# Reading the interface between a minibinder and CopZ

Target, the copper chaperone CopZ from Xanthomonadales (possibly a single domain of it): MQFKIKTFGNAPDLGAIERTVGEVDPSAVIDIDAGGEVLRISTMIGDTELVSLINQAGYRMSLDHLERVPSECCGGCGG

Starting minibinder, 88 residues: NPPSREAIEDQRRFMRRMAEKAEFLANEVVASSDPTLITTLTITVIIILRTLEKQRGHLKGPEARETYREARAIILFQLARVEAKLAQ

The two are predicted to dock like this:
């Protein structure tokens, strides 16, 4: 699953988030947009648990701030 | 319908982050003597490769395809390192 979180100018501590999320899902990949405005996360963790982990890492957010990216059209979605 | 430059650059950056993560994990594997950690992180590098390969059908132009090939080559190199460690 891929998720986006708008930072609204509140710079996240990527190290803290990556460490906390990585303890649950070591395959998680975290990136921040060039402007520091969008946090992108690829993980096997569900949205509810992911929000909890990010708050645990010290970055305040709610489920409503989390956008689930339909990152791929499934193989047949083009039709 | 054509992807924006920002979308292309976002895709390229994310693929590079996957390669960086695989490298980080491989370094952890190589430094470890814990067989459980070695096995778990080897599987994790494989998962990152699979995650990258899911992007292949959705690559946003020639620059993204170039980044995909570079990231994949890096991850495959890291996977070879961790598999060699696992085999000892």
């Amino acid at each position: 699953m891929q998720f986006k979180i708008k930072t609204f100018g509140n710079a996240p501590d990527l190290g803290a988030i990556e460490r906390t999320v990585g303890e649950v899902d070591p395959s998680a990949v975290i990136d921040i947009d060039a402007g520091g405005e969008v946090l992108r996360i690829s993980t096997m963790i569900g949205d509810t648990e992911l929000v909890s982990l990010i708050n645990q890492a010290g970055y305040r957010m709610s489920l409503d701030h989390l956008e689930r990216v339909p990152s791929e059209c499934c193989g047949g979605c083009g039709g | 319908n054509p992807p924006s430059r920002e979308a292309i650059e976002d895709q390229r950056r994310f693929m590079r982050r996957m390669a960086e993560k695989a490298e980080f994990l491989a370094n952890e594997v190589v430094a470890s003597s814990d067989p459980t950690l070695i096995t778990t992180l080897t599987i994790t590098v494989i998962i990152i490769l699979r995650t990258l390969e899911k992007q292949r059908g959705h690559l946003k132009g020639p620059e993204a395809r170039e980044t995909y090939r570079e990231a994949r080559a890096i991850i495959l190199f890291q996977l070879a390192r961790v598999e060699a460690k696992l085999a000892q």

The site on CopZ combines strand residues, including Q2, V29, D31, R40 and S42, with loops around P26 and E72. Binder helix 1 lies across the strands, presenting D10, R13, F14, R17, M18 and K21. Binder helix 2 meets the target's P26 loop through T44, I47 and I48, and its E72 loop through H58.

All structures and outcomes here are predictions, with no measured affinities behind them. Each variant is compared with the parent sequence, meaning the best design so far, and its replacements are carried forward only if it outperforms that parent. Replacements always refer to the binder.

## Helix 1 and the target strands

The variant combining F14Y and M18D underperforms in silico. In the parent sequence, both positions rest against target V29, and F14 also reaches target Q2, D31, R40 and S42. The variant has no reliably modelled binding position. Polar groups may be costly to bury beside a valine, but the effects of the two replacements cannot be separated here.

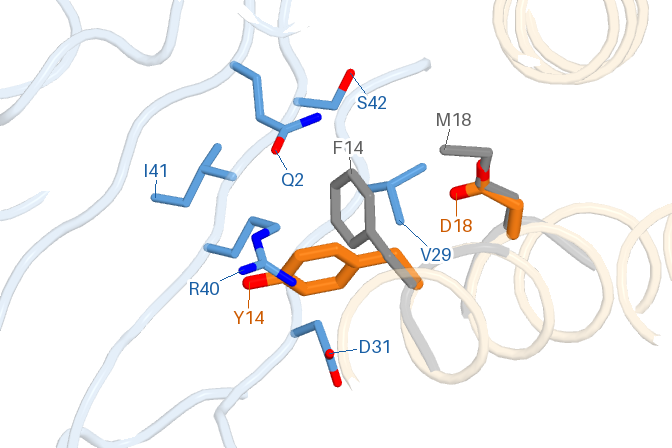
F14Y and M18D overlaid on the parent's pose near target Q2, V29 and S42, with old side chains gray, new ones orange and target residues blue. Here and below, any dashes link polar atoms that lie close in one sampled model; only those that persist from model to model count as bonds in the text.

R13Y also underperforms in silico. Binder R13 lies against target D31 and A34, and with tyrosine there the complex cannot be placed with confidence. A plausible reason is that a flexible, positive side chain suits the acidic neighborhood better than a neutral ring.

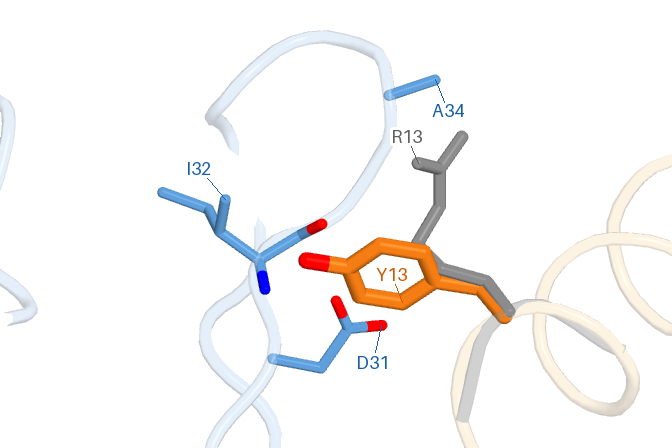
R13Y superimposed on the parent's pose, beside target D31, I32 and A34.

With F14L, the design roughly matches the parent sequence in silico. Leucine keeps contact with target Q2, V29 and S42, though it no longer reaches D31 or R40. A smaller hydrophobic side chain apparently covers enough of this patch.

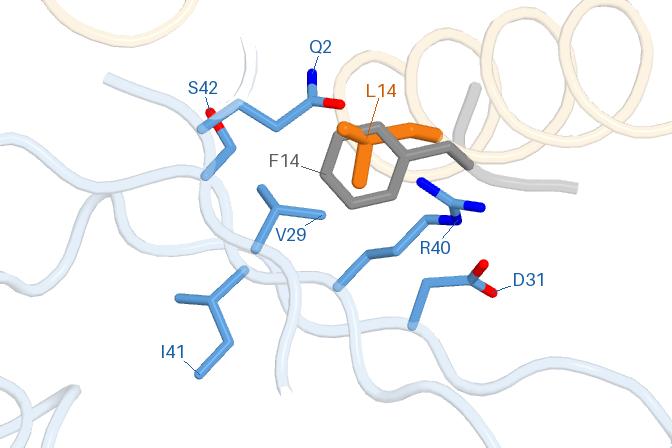
F14L among target Q2, V29, D31, R40 and S42.

Q11D outperforms the parent by a wide margin in silico. Binder Q11 has no consistent partner, whereas D11 forms a salt bridge with target R40. On helix 2, I47 also gains contact with target M44, and H58 with target S71. The new charge pair probably helps settle the whole binder on the site. D11 is carried forward.

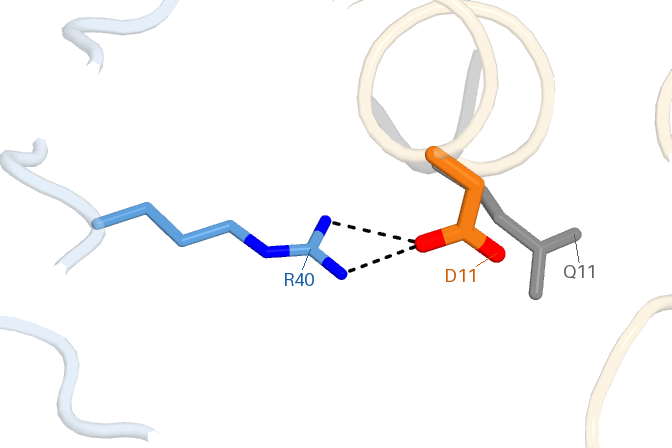
Q11D beside target R40.

Together, R13Y and M18K underperform the new parent sequence badly in silico. In that parent, R13 forms a salt bridge with target D31 and touches D33, while M18 covers target V29. No dependable pose emerges for the variant. Removing a charge pair and placing a charge against a hydrophobic residue could both contribute.

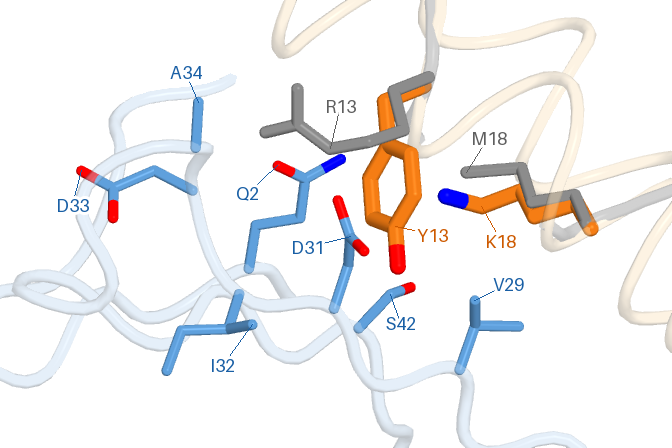
R13Y and M18K overlaid on the parent's pose, with target V29, D31 and D33.

The double replacement D11W and K21W strongly underperforms in silico. It removes both the aspartate paired with target R40 and the lysine that lies over target V29 and hydrogen-bonds to the backbone of P26 and A28. The variant's placement is uncertain. Lost polar contacts and added bulk are reasonable suspects at either position.

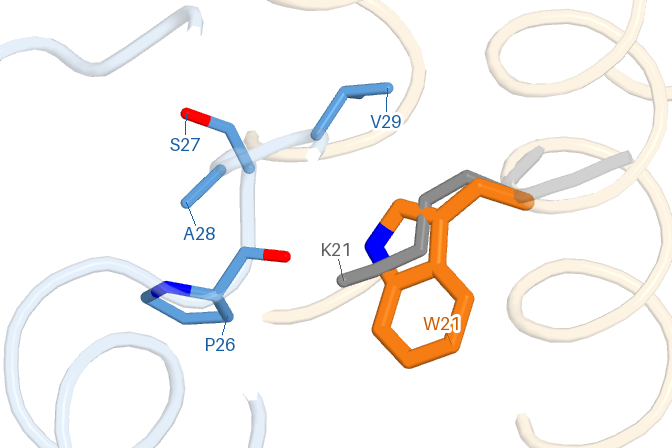
K21W, from the double variant laid onto the parent's pose, near target P26, S27, A28 and V29.

## Helix 2, the target loops and the neighboring strand patch

T44A greatly outperforms the parent sequence in silico. Threonine and alanine both sit against target P26 and S27, but with alanine, binder L25 and L41 reach P26 as well. Removing threonine's branched, partly polar side chain may let both helices close in on this loop. A44 joins D11 in the parent.

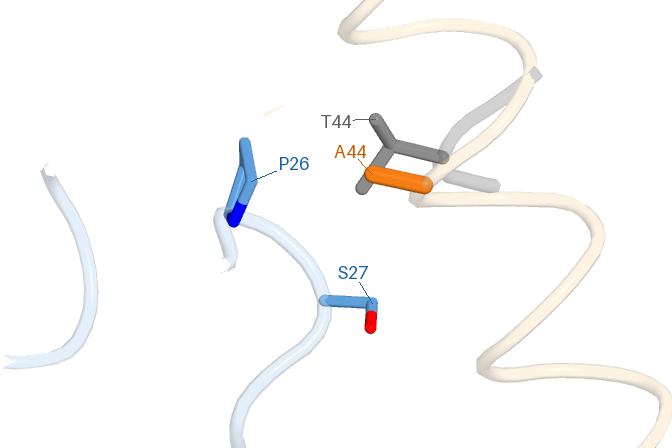
T44A against target P26 and S27.

K54E leaves performance about level in silico. On helix 2, K54 rests against target E72, while the glutamate only grazes S71. Since reversing the charge matters so little, attraction between the lysine and target E72 is probably minor. The parent keeps K54.

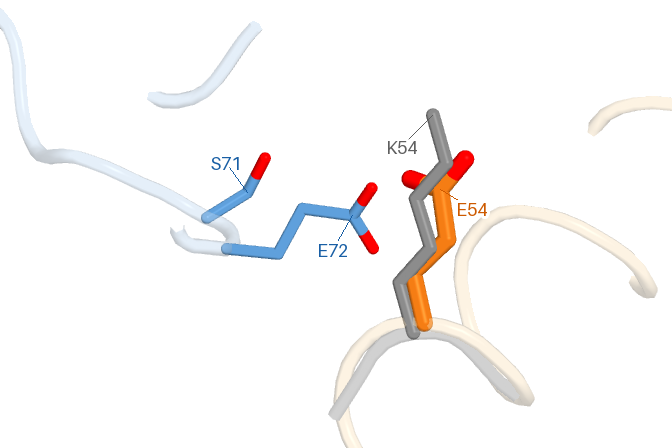
K54E near target S71 and E72.

Made alone, F14Y underperforms in silico. Back on helix 1, phenylalanine contacts target V29, D31, R40 and S42, and tyrosine retains only V29 and R40. The side chains differ by a hydroxyl, which may shift the ring or become buried without a good hydrogen-bond partner.

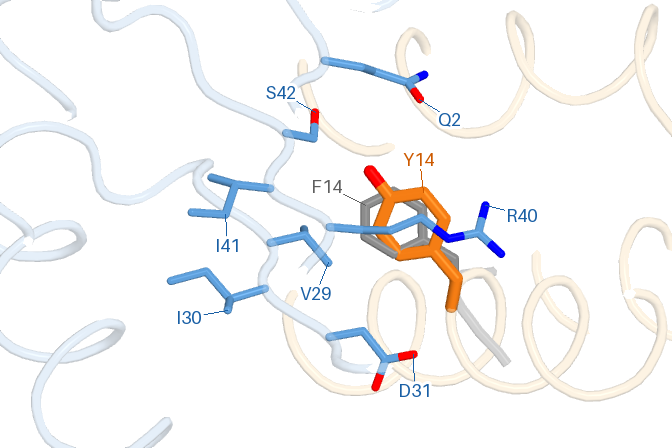
F14Y with target V29, D31, R40 and S42.

The L41Y variant performs on a par with the parent sequence in silico and is not kept. Either side chain at this helix 2 position contacts target P26. There seems to be room for a ring beside the proline, but no clear benefit from it.

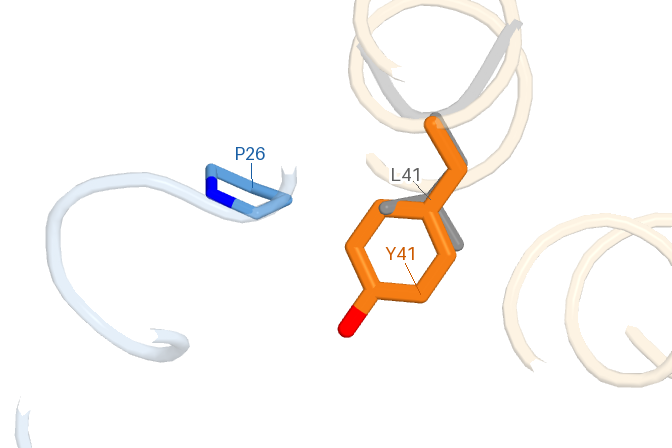
L41Y next to target P26.

A44L underperforms its parent in silico. Leucine still meets target P26 and S27, but helix 1 loses contacts: R13 with target D33, L25 with target P26, and the K21 hydrogen bond to that proline's backbone. The larger side chain may act as a wedge, consistent with alanine also doing better than threonine.

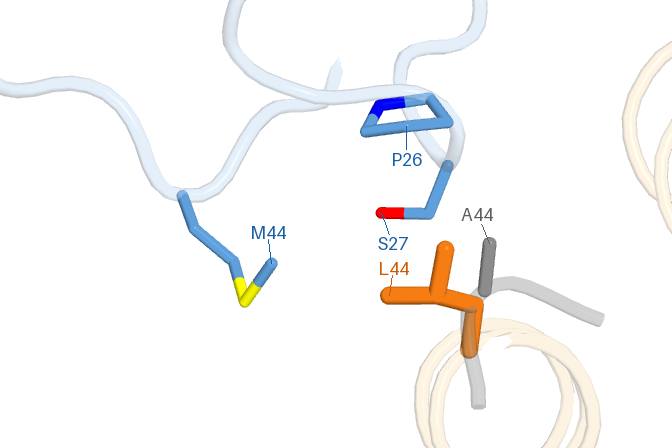
A44L with target P26, S27 and M44.

Pairing F14L with H58P makes little difference in silico. Binder L14 touches target Q2 and R40, giving up phenylalanine's contacts with V29, D31 and S42. H58 only brushes target C73 in this parent, and proline has no lasting partner. Elsewhere, binder D10 gains a backbone hydrogen bond to target R40 and no longer sits near the like-charged D33, while binder L25 leaves target P26. These shifts may offset one another, and neither replacement is retained.

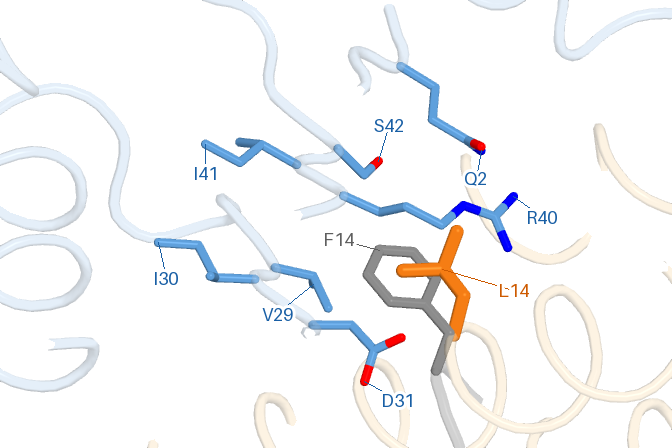
F14L, from the double variant, among target Q2, V29, D31, R40 and S42.

## Charged and polar positions along both helices

K21R runs about even with the parent sequence in silico. Binder K21 forms a salt bridge with target E18, hydrogen-bonds to the backbone of target P26 and A28, and lies across V29. Arginine keeps the P26 bond and the V29 contact. Its similarly long chain and positive, hydrogen-donating tip seem sufficient here, though lysine stays.

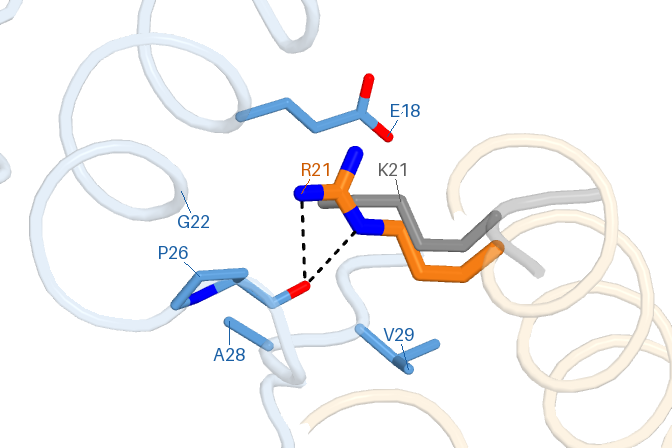
K21R near target E18, P26, A28 and V29.

K21G underperforms severely in silico. Glycine has no side chain to reach the target backbone, pair with target E18 or cover V29, and the variant finds no convincing pose. Its flexibility may also destabilize helix 1.

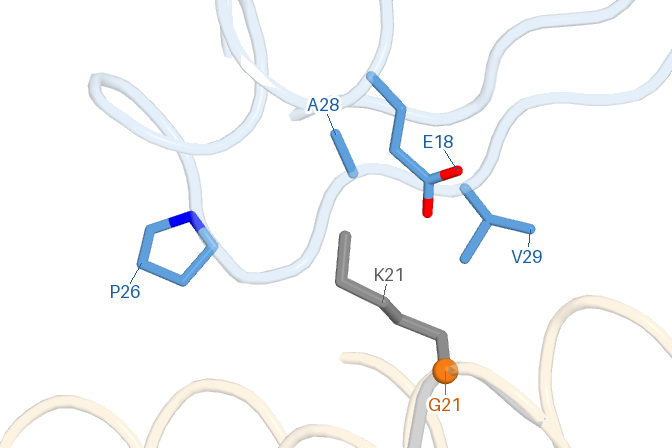
K21G superimposed on the parent's pose, with target E18, P26, A28 and V29.

Reversing two neighboring charges with E53R and K54E leaves the design essentially tied with its parent in silico. Position 53 on helix 2 makes no persistent target contact with either residue, and position 54 again trades target E72 for a glancing touch on S71. Neither charge appears decisive, and the parent is unchanged.

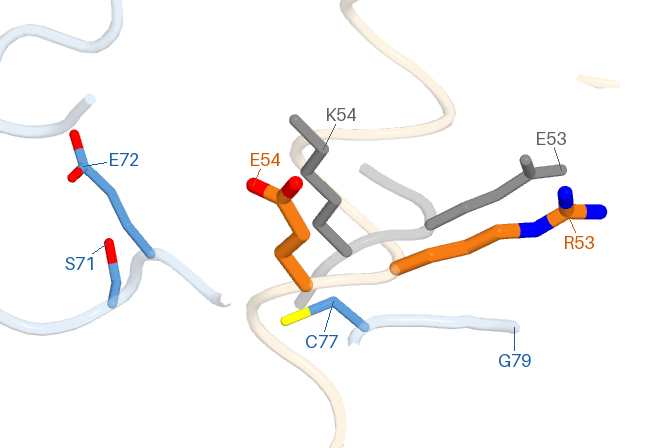
E53R and K54E with target S71, E72, C77 and G79.

The variant carrying R17G and L25D underperforms by a large margin in silico. Binder R17 lies against target D31, whereas glycine only skims V29, and aspartate keeps little of leucine's contact with target P26. Binder K21 also loses its bonds to target E18 and A28. New contacts, from F14 to target Q2 and T40 to target P26, evidently do not compensate. A looser helix 1 and a charge beside the proline are both possible causes.

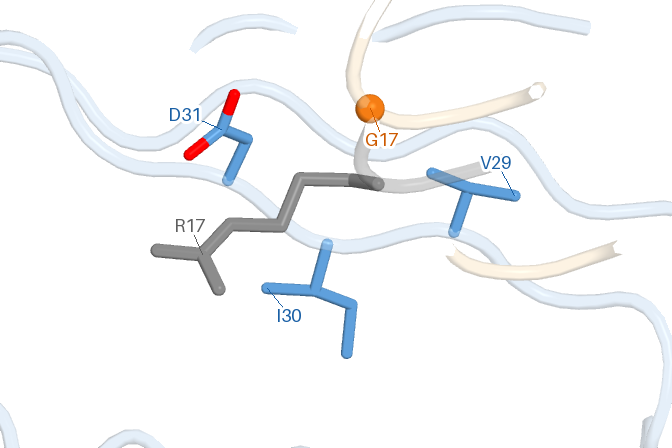
R17G, from the double variant, beside target V29, I30 and D31.

In silico, K21Y underperforms heavily. The modelled complex is too uncertain to show what becomes of lysine's contacts with target E18, P26, A28 and V29. Taken with the glycine and arginine variants, this suggests that position 21 needs flexible reach and a positive tip, which an aromatic ring does not supply.

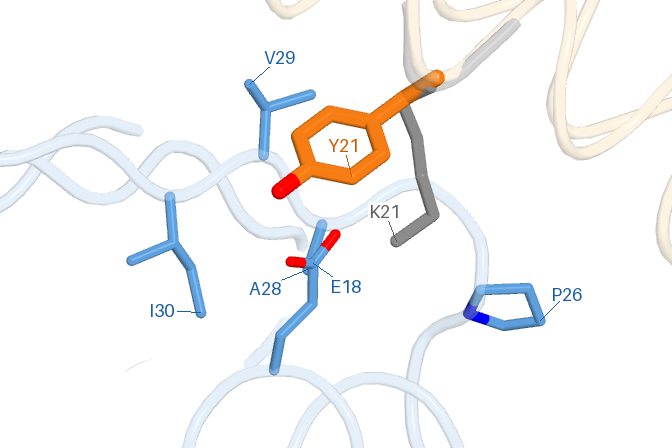
K21Y overlaid on the parent's pose near target E18, P26, A28 and V29.

T51N with K54E outperforms the parent sequence in silico. On helix 2, T51 scarcely reaches target S42. Asparagine, whose amide can both donate and accept hydrogen bonds, bonds to S42 and to the backbone of target M1 and T43, while its own backbone bonds to target Q2. Binder E54 makes a backbone-to-backbone hydrogen bond with target E72.

Nearby, binder F14 and Q55 engage target Q2, and H58 meets target P70. In exchange, K21 loses its bonds to target E18 and P26, and binder L25 leaves that proline. Because K54E alone changes little in the same parent, N51 is the likelier source of the gain, although it may depend on E54. Both replacements are carried forward.

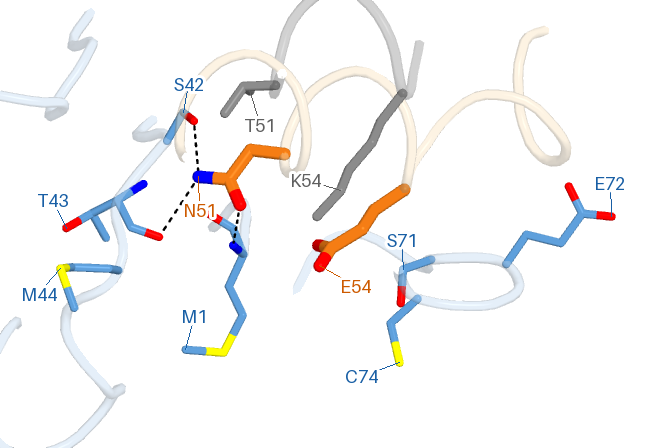
T51N and K54E with target M1, S42, T43, S71 and E72.

Combining D10N and K21R gives a variant that underperforms this parent in silico. Binder D10 lightly touches target D33 and R40, whereas N10 rests on D33 and bonds to the backbone of target A34. At position 21, the hydrogen bond moves from the backbone of target A28 to that of P26, and the V29 contact remains.

Binder R17 gains bonds to target E18 and I30, and L25 regains target P26. However, F14 loses target Q2, I48 loses target V29, and N51 loses its bond to target M1. The contacts do not clearly explain the net loss, and since K21R was neutral only in a different parent, D10N cannot be singled out.

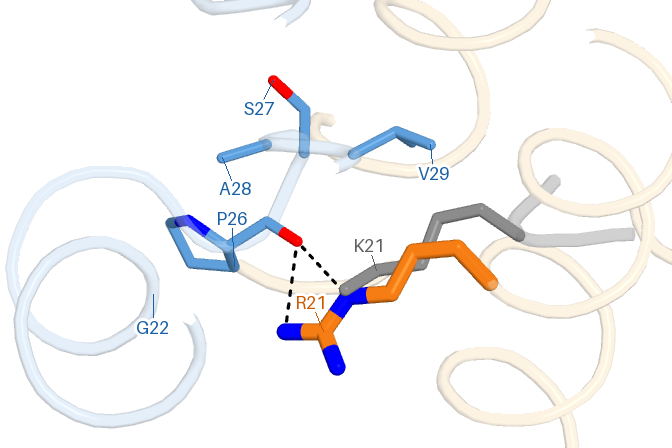
K21R, from the double variant, near target P26, S27, A28 and V29.

## The interface as a whole

The best design overall carries Q11D, T44A, T51N and K54E, and it far outperforms the starting minibinder in silico, with a confidently predicted interface.

Its sequence is: NPPSREAIEDDRRFMRRMAEKAEFLANEVVASSDPTLITTLTIAVIIILRNLEEQRGHLKGPEARETYREARAIILFQLARVEAKLAQ

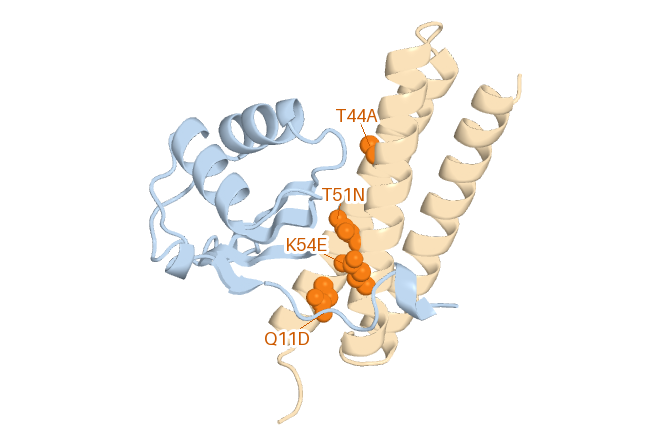
The whole final complex, with the target pale blue, the binder pale orange and the side chains of Q11D, T44A, T51N and K54E as orange spheres.

On helix 1, the predictions favor a hydrophobic center flanked by complementary charges. Binder F14 and M18 cover target V29, and leucine is tolerated at position 14. An aspartate at 11 pairs with target R40, while arginines at 13 and 17 pair with target D31. Position 21 favors a long, positive side chain that reaches the target's loop backbone, with lysine the safest choice.

On helix 2, they favor a small alanine at 44 against target P26 and S27, with binder I47 and I48 alongside. Asparagine at 51, in the company of E54, supplies hydrogen bonds around target M1, S42 and T43. Binder Q55 bonds to target Q2, and E54, G57 and H58 line the target's P70 to E72 loop. Positions 41, 53, 54 and 58 tolerate the replacements tried in earlier parents.

The predictions disfavor tyrosine at 13, 14 or 21, glycine at 21, and threonine or leucine at 44. Charges at 18, tryptophan at 11 or 21, glycine at 17, aspartate at 25 and asparagine at 10 also call for caution, though the evidence against each comes only from paired replacements.